# Nanobody design against the Enterobacteriaceae killer protein

Target, the killer protein (possibly one domain of it): MIMNFRHKGLRDLFLLGKTSGVIPTQVKRLRHRLAVIDAACCLADIDMPGYRLHPLSGDRDGIWAISVSGNWRITFEFVNGDAYILDYEDYH

Starting nanobody (VHH): QLQLVESGGGLVQAGGSLRLSCTASGSARNMGWFRQGPGKEREFVAVIMGRNGRTYYVDSVKGRFTISRDNAKNTLYLQMNSLKSEDTAVYYCAAQSLLNLDKVYWGKGTRVTVSS

Computed backbone of the complex, before any changes:
Amino acid sequence: MIMNFRHKGLRDLFLLGKTSGVIPTQVKRLRHRLAVIDAACCLADIDMPGYRLHPLSGDRDGIWAISVSGNWRITFEFVNGDAYILDYEDYH
Amino acid sequence: QLQLVESGGGLVQAGGSLRLSCTASGSARNMGWFRQGPGKEREFVAVIMGRNGRTYYVDSVKGRFTISRDNAKNTLYLQMNSLKSEDTAVYYCAAQSLLNLDKVYWGKGTRVTVSS
């Protein structure tokens, strides 16, 4: 289950469907990815085609990322079927 | 169009309690409370999910506020206990449309003032 968010736009999208805090063209992809993360029992449940699920390293050890579009990622911690500190980031 | 009418706001002493209500003109998916304090942006307070009844709270109100919903009455509640002066705000009811998941309806708000 998704337990909390760092990114306010993702939180509002997930909780109420409010789209103003995210990139408008990515709303459908974000909704689907958030639904998959919320329903997941383990990391393998998040390893969907096109998500490119991967761990981050260094200062971000313990954080997982999935692709949304271009360089944009959803990042999260995942512990015992629960997802924490969801963020929405542009990687460069 | 979904109409939302809040009630139950008022003046209360710190440490006191209030119960806010929000009556919707029809069914909604997720429903929640936001608030806007003096000179601050509108902030998330709590949401109750329509599908599974799960609740989410901002950290500053966890353990003090309880969100609940009576679907038969189309009414959302916020029980606010152990009120603090920083809880002073206009509280807005929010509801997600059943028909358009991207549409959020807002009430006009109810004022809560917590005096020390």
């Amino acid at each position: 289950m998704i337990m909390n968010f760092r990114h306010k736009g993702l939180r509002d999208l997930f909780l109420l469907g409010k789209t103003s805090g995210v990139i408008p063209t990515q709303v459908k992809r974000l909704r689907h990815r958030l639904a998959v993360i919320d329903a997941a029992c383990c990391l393998a449940d998040i390893d969907m085609p096109g998500y490119r699920l991967h761990p981050l390293s260094g200062d971000r050890d313990g954080i997982w990322a999935i692709s949304v579009s271009g360089n944009w990622r959803i990042t999260f911690e995942f512990v015992n079927g629960d997802a924490y500190i969801l963020d929405y980031e542009d990687y460069h | 169009q979904l109409q939302l009418v809040e009630s139950g706001g008022g003046l209360v002493q710190a440490g006191g309690s209030l119960r806010l209500s929000c009556t919707a003109s029809g069914s909604a998916r997720n429903m929640g409370w936001f608030r806007q304090g003096p000179g601050k942006e509108r902030e998330f307070v709590a949401v109750i999910m329509g599908r599974n009844g799960r609740t989410y709270y901002v950290d500053s109100v966890k353990g003090r506020f309880t969100i609940s919903r009576d679907n038969a009455k189309n009414t959302l509640y916020l029980q606010m206990n152990s009120l603090k002066s920083e809880d002073t705000a206009v509280y807005y009811c929010a509801a997600q449309s059943l028909l358009n998941l991207d549409k959020v309806y807002w009430g006009k708000g109810t004022r809560v003032t917590v005096s020390s």

The site centered on target F14, L15 and L16, a hydrophobic stretch of helix. Around it lay the target's N-terminus, its G17 to T19 loop, and its charged helical residues R11, R31 and D38. Binder F34, F44, V47 and M49 covered the center, joined by N30, Y56, Q96 and V104, while binder R54 and D102 formed salt bridges at the edges. Numbering runs sequentially along each chain and follows no antibody scheme.

All structures and binding effects here, however believable, were computed and never measured. Each candidate carried a change to the binder and was compared with the current lead, the best design up to that point.

1. M49->K, in CDR2, was predicted to be very harmful. The methionine had rested against target F14 and L15, and with lysine no reliable binding pose emerged. Lysine is similarly long and flexible, but its charged tip was probably costly to place beside these nonpolar side chains.

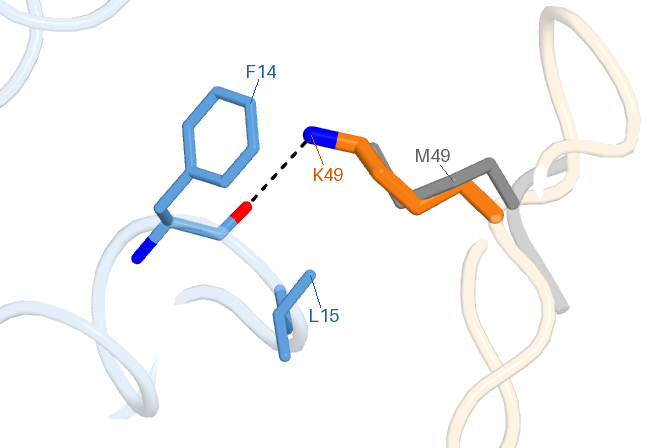
M49->K beside target F14 and L15, with the old side chain in gray, the new one in orange and target residues in blue. The close-ups each come from a single predicted structure, whose polar contacts are dashed; some don't hold up in repeat predictions, and the text doesn't count them.

2. With Y56->N, just past CDR2, the nanobody was predicted to bind far worse. The tyrosine had hydrogen-bonded to the backbone of target I2 while lying against target L15. The candidate could not be placed with confidence. Asparagine can form hydrogen bonds too, but it likely lacked the ring's reach and surface.

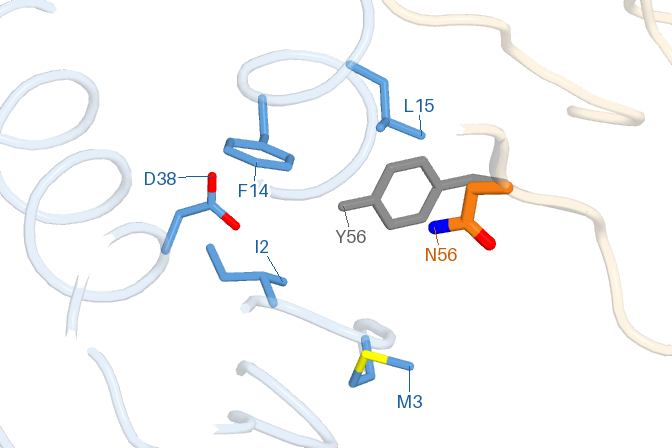
Y56->N laid onto the earlier pose, with target I2, M3, F14, L15 and D38.

3. G50->L, in CDR2, was computed to be favorable, and this candidate became the current lead. Neither glycine nor leucine made lasting contact with the target, and a backbone hydrogen bond from binder L101 to target R31 disappeared, so the contacts did not explain the gain. Replacing glycine restricts a backbone, which may have steadied the loop.

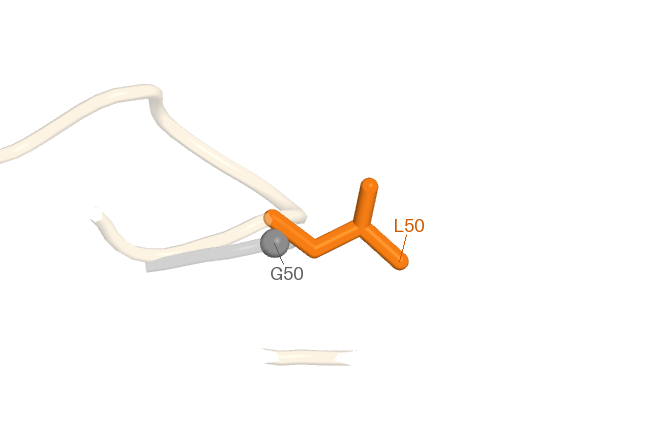
G50->L, with no target residue close enough to draw.

4. D102->I, in CDR3, was predicted to be severely damaging. The aspartate had formed a salt bridge with target R31 and sat against target T19. Isoleucine offers no charge to pair with an arginine, a plausible reason why the modelled complex became uncertain.

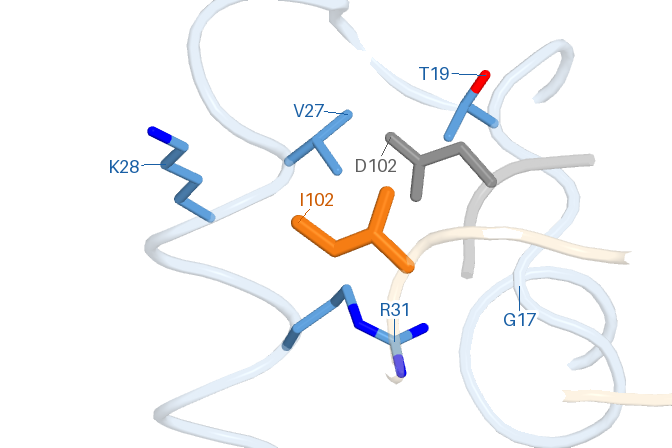
D102->I near target G17, T19, V27, K28 and R31.

5. Next door, L101->Y was computed to be strongly unfavorable. In the current lead the leucine only grazed target L16, G17 and R31, yet tyrosine left no convincing pose. Losing such light contacts hardly accounted for the result; the larger, stiffer ring may have lacked room.

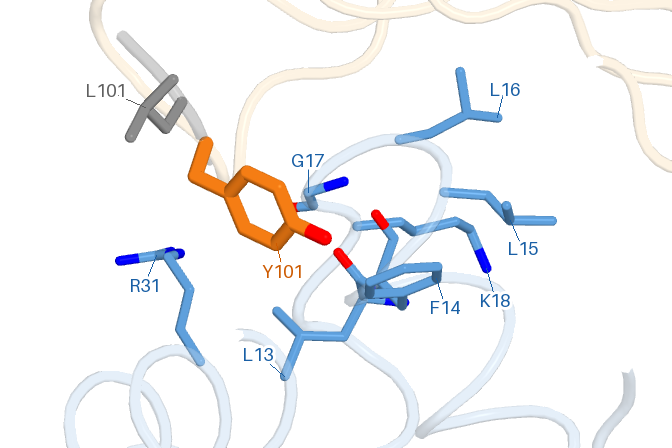
L101->Y superimposed on the earlier pose, with target L13 through K18 and R31.

6. R54->E, in CDR2, was predicted to be highly damaging. In the current lead the arginine lay along target M1 and hydrogen-bonded to the backbone of target I2. With glutamate the binding mode was unresolved. Its carboxylate cannot donate a hydrogen bond and may also have been repelled by nearby target D38.

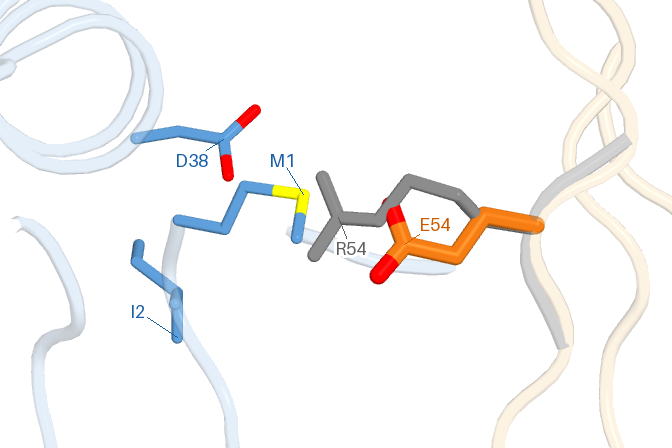
R54->E overlaid on the earlier pose, beside target M1, I2 and D38.

7. The candidate with N30->H, in CDR1, was predicted to bind much worse. Asparagine had both touched target L15 and hydrogen-bonded to its backbone, whereas histidine gave no dependable complex. Backbone partners demand precise geometry, which the bulkier ring perhaps could not meet.

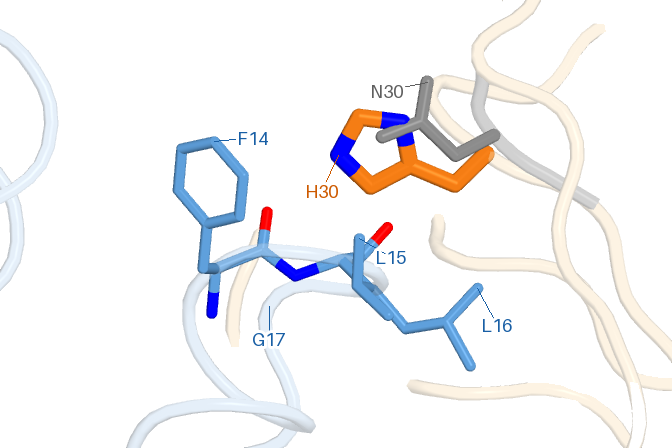
N30->H set on the earlier pose, with target F14 through G17.

8. R54->F was computed to be very unfavorable. The arginine's contacts with target M1 and I2 gave way to an uncertain pose. Phenylalanine could in principle lie against a methionine, but it has neither a side-chain donor nor a charge, suggesting that the polar end of arginine mattered.

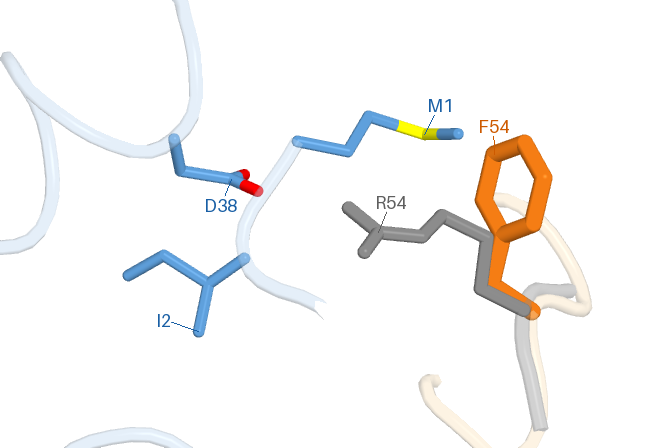
R54->F placed on the earlier pose, near target M1, I2 and D38.

9. M49->K, now in the presence of binder L50, was again predicted to be very harmful. Although the methionine only brushed target F14 in this lead, the lysine candidate found no trustworthy placement. This suggested that introducing a charge mattered more than losing the methionine's contact.

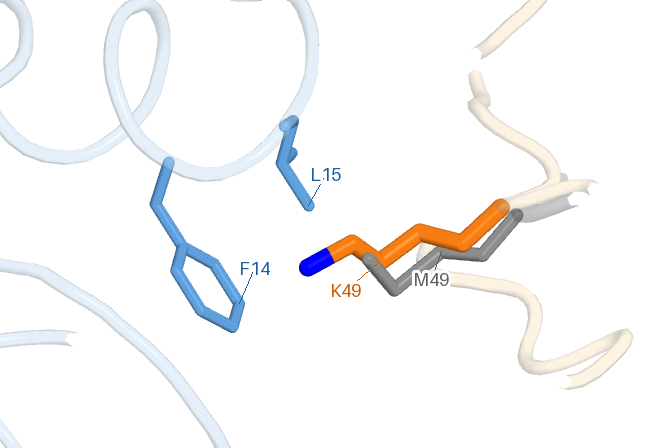
M49->K laid onto the earlier pose, beside target F14 and L15.

10. V47->Y, in the strand leading into CDR2, was predicted to be severely damaging. Valine had nestled against target L15 and L16 at the heart of the interface. Tyrosine yielded no credible pose, probably because its ring was too large for the space.

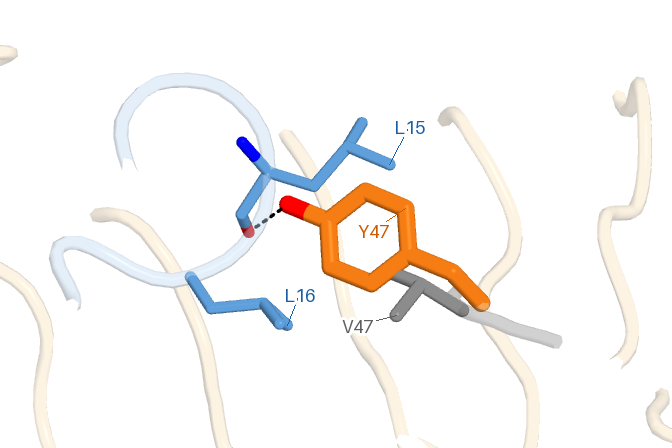
V47->Y facing target L15 and L16.

11. The candidate with V47->I was predicted to bind far worse as well. Isoleucine keeps the branched, nonpolar character of valine and adds just one carbon, yet the fit against target L15 and L16 was no longer reliably modelled. Both results at this position pointed to a tight limit on size.

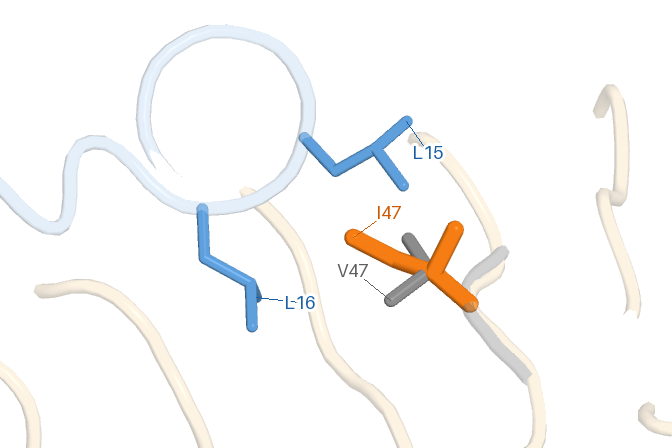
V47->I overlaid on the earlier pose, with target L15 and L16.

12. N30->M was computed to be strongly unfavorable. The methionine side chain could not replace the asparagine's hydrogen bond to the backbone of target L15, and the complex was ill defined. Taken with the histidine result, this implied a preference for a compact amide here.

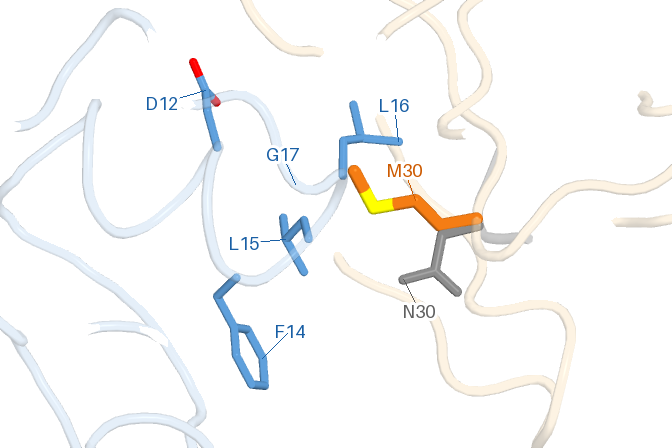
N30->M superimposed on the earlier pose, with target D12 and F14 through G17.

13. M49->R was predicted to be highly harmful. A light touch on target F14 was exchanged for a pose too doubtful to interpret. Arginine, like lysine, is long and positively charged, and it presumably suited the edge of the hydrophobic patch just as poorly.

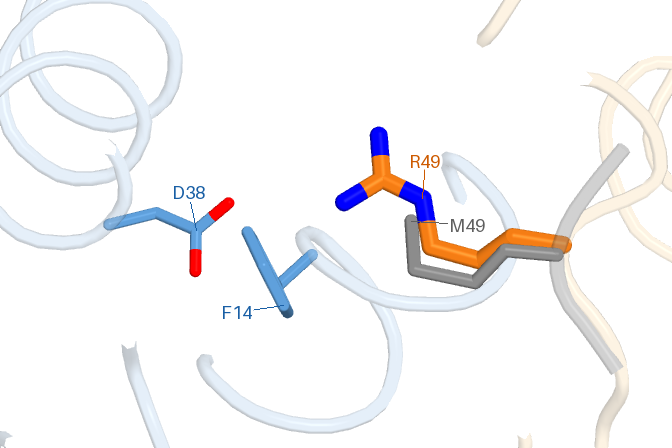
M49->R set on the earlier pose, near target F14 and D38.

14. With Y56->L, the nanobody was predicted to bind much worse. Leucine might have kept some contact with target L15, but it has no hydroxyl to offer the backbone of target I2, and no clear binding mode appeared. Neither a small polar side chain nor an aliphatic one seemed able to do the tyrosine's double job.

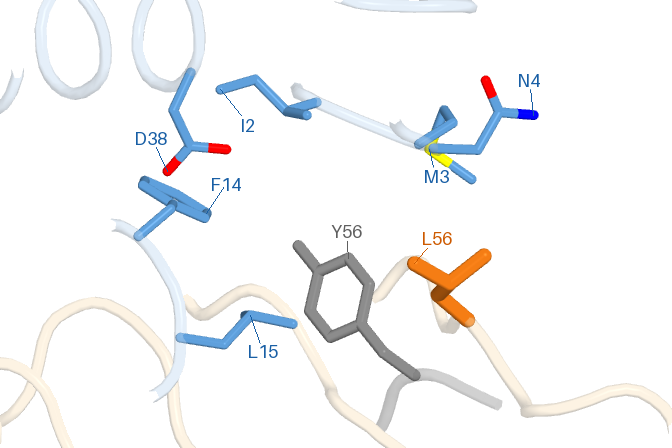
Y56->L among target I2, M3, N4, F14, L15 and D38.

15. K103->Y, in CDR3, was predicted to be very damaging. The lysine had no persistent target contact, so lost contacts could not explain why the pose became unreliable. Tyrosine may have disturbed the loop that presents the neighboring interface residues, binder D102 and V104.

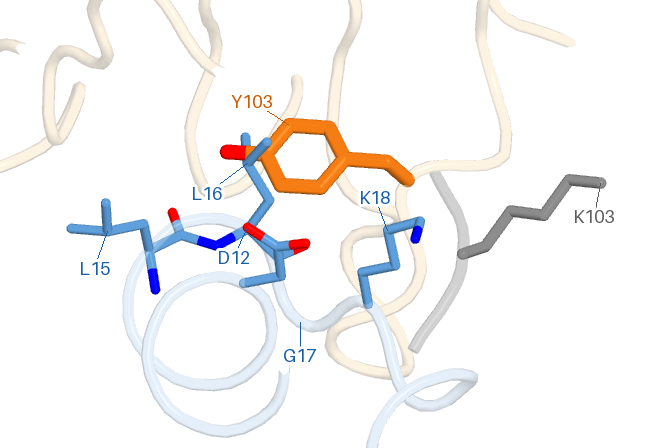
K103->Y placed on the earlier pose, with target D12 and L15 through K18.

16. N52->D, in CDR2, was predicted to be highly advantageous, and it joined G50->L in the current lead. Neither asparagine nor aspartate engaged the target steadily, leaving no direct explanation. In the new lead, binder R54 again formed the salt bridge with target D38 seen at the start. The added charge may have helped arrange the loop, though that remained an inference.

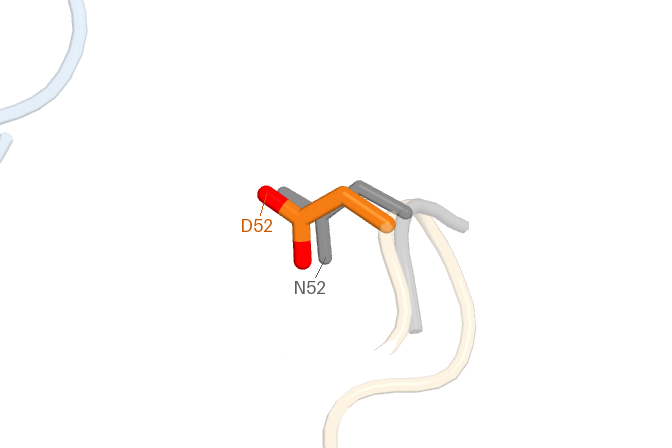
N52->D, with no target residue near enough to be shown.

17. R54->L was computed to be strongly unfavorable. The arginine had lain against target M1 and paired with target D38, and with leucine the nanobody could not be positioned reliably. Acidic, aromatic and aliphatic replacements had now all fared badly, consistent with a need for a long, positive hydrogen-bond donor.

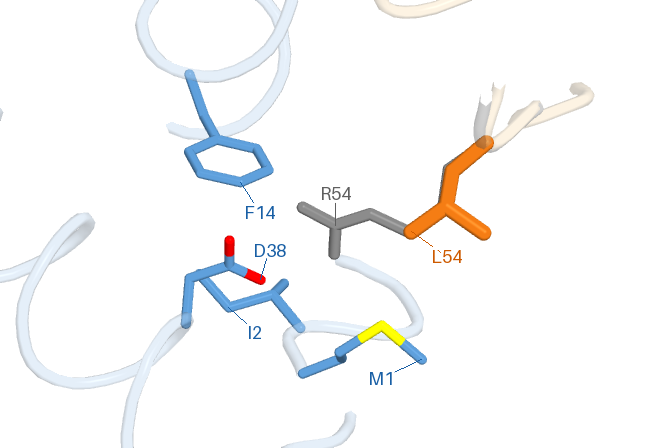
R54->L overlaid on the earlier pose, with target M1, I2, F14 and D38.

18. The candidate with D102->G was predicted to bind far worse. The salt bridge to target R31 and the contact with target T19 vanished, and glycine merely skimmed target G17 and R31. Binder L101 also lost its packing against target R31, as did binder W106 against target K18. The aspartate therefore seemed to help hold this whole stretch against the target.

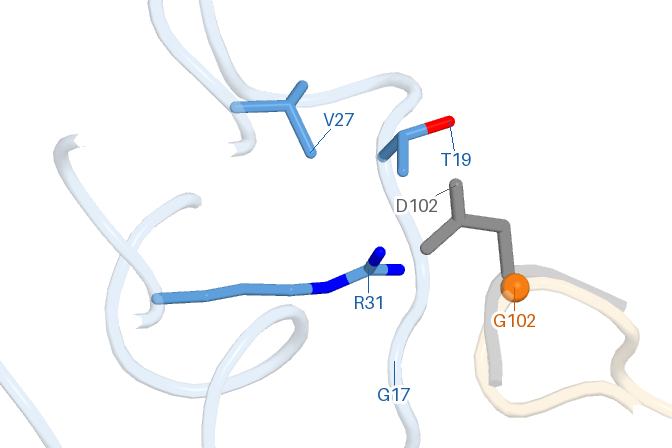
D102->G near target G17, T19, V27 and R31.

19. T55->P, at the end of CDR2, was predicted to be very harmful. Neither residue kept up contact with the target, so the cause was probably indirect. Proline constrains the backbone and removes its amide hydrogen, which could have shifted binder R54 and Y56 on either side.

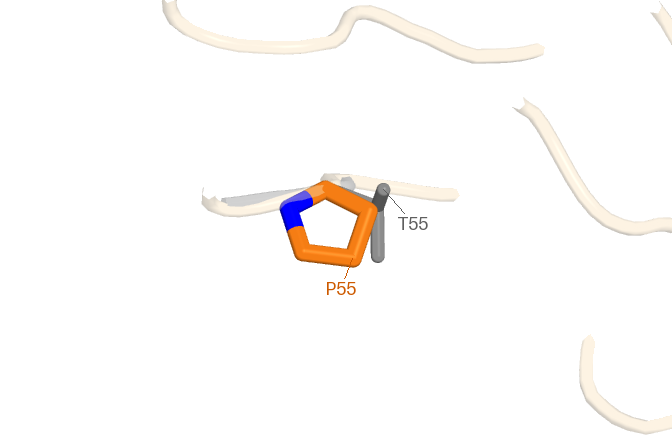
T55->P, with no target residue within drawing distance.

The best design was candidate 16, which carried G50->L/N52->D and was predicted to bind far better than the starting nanobody, with a confidently modelled interface.

Final sequence: QLQLVESGGGLVQAGGSLRLSCTASGSARNMGWFRQGPGKEREFVAVIMLRDGRTYYVDSVKGRFTISRDNAKNTLYLQMNSLKSEDTAVYYCAAQSLLNLDKVYWGKGTRVTVSS

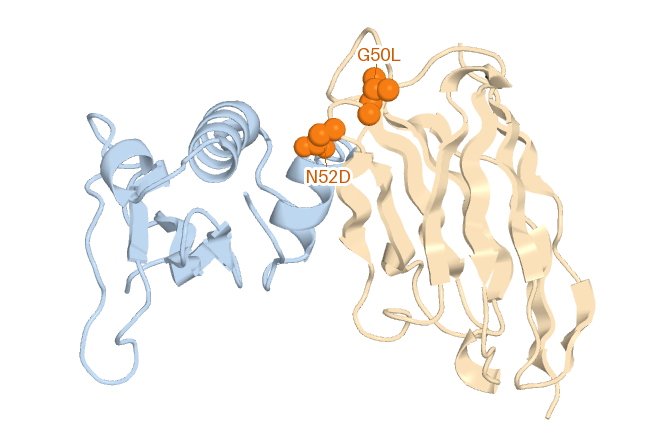
The whole final complex, with the target in pale blue, the binder in pale orange and the side chains from G50->L/N52->D as orange spheres.

Against this target, the predictions favored a close-fitting nonpolar cover over target F14, L15 and L16, supplied by binder F34, F44, V47, M49 and V104, with Q96 alongside and W106 against target K18. Of these, only V47 and M49 were varied: the first seemed to need a small branched side chain and the second an uncharged one. Around that core, the predictions favored binder N30 as a compact amide bonding to the backbone of target L15, and binder Y56 as a hydroxyl-bearing ring reaching the backbone of target I2. They also favored matched charges at the edges, with binder R54 opposite target D38 and binder D102 opposite target R31.

In the binder, the predictions argued against extra bulk at 47, positive charge at 49, tyrosine at 101 or 103, proline at 55, and every tested replacement of the polar anchors. The only computed gains came from leucine at 50 and aspartate at 52, CDR2 positions without steady target contact, in designs that kept all the original interface residues.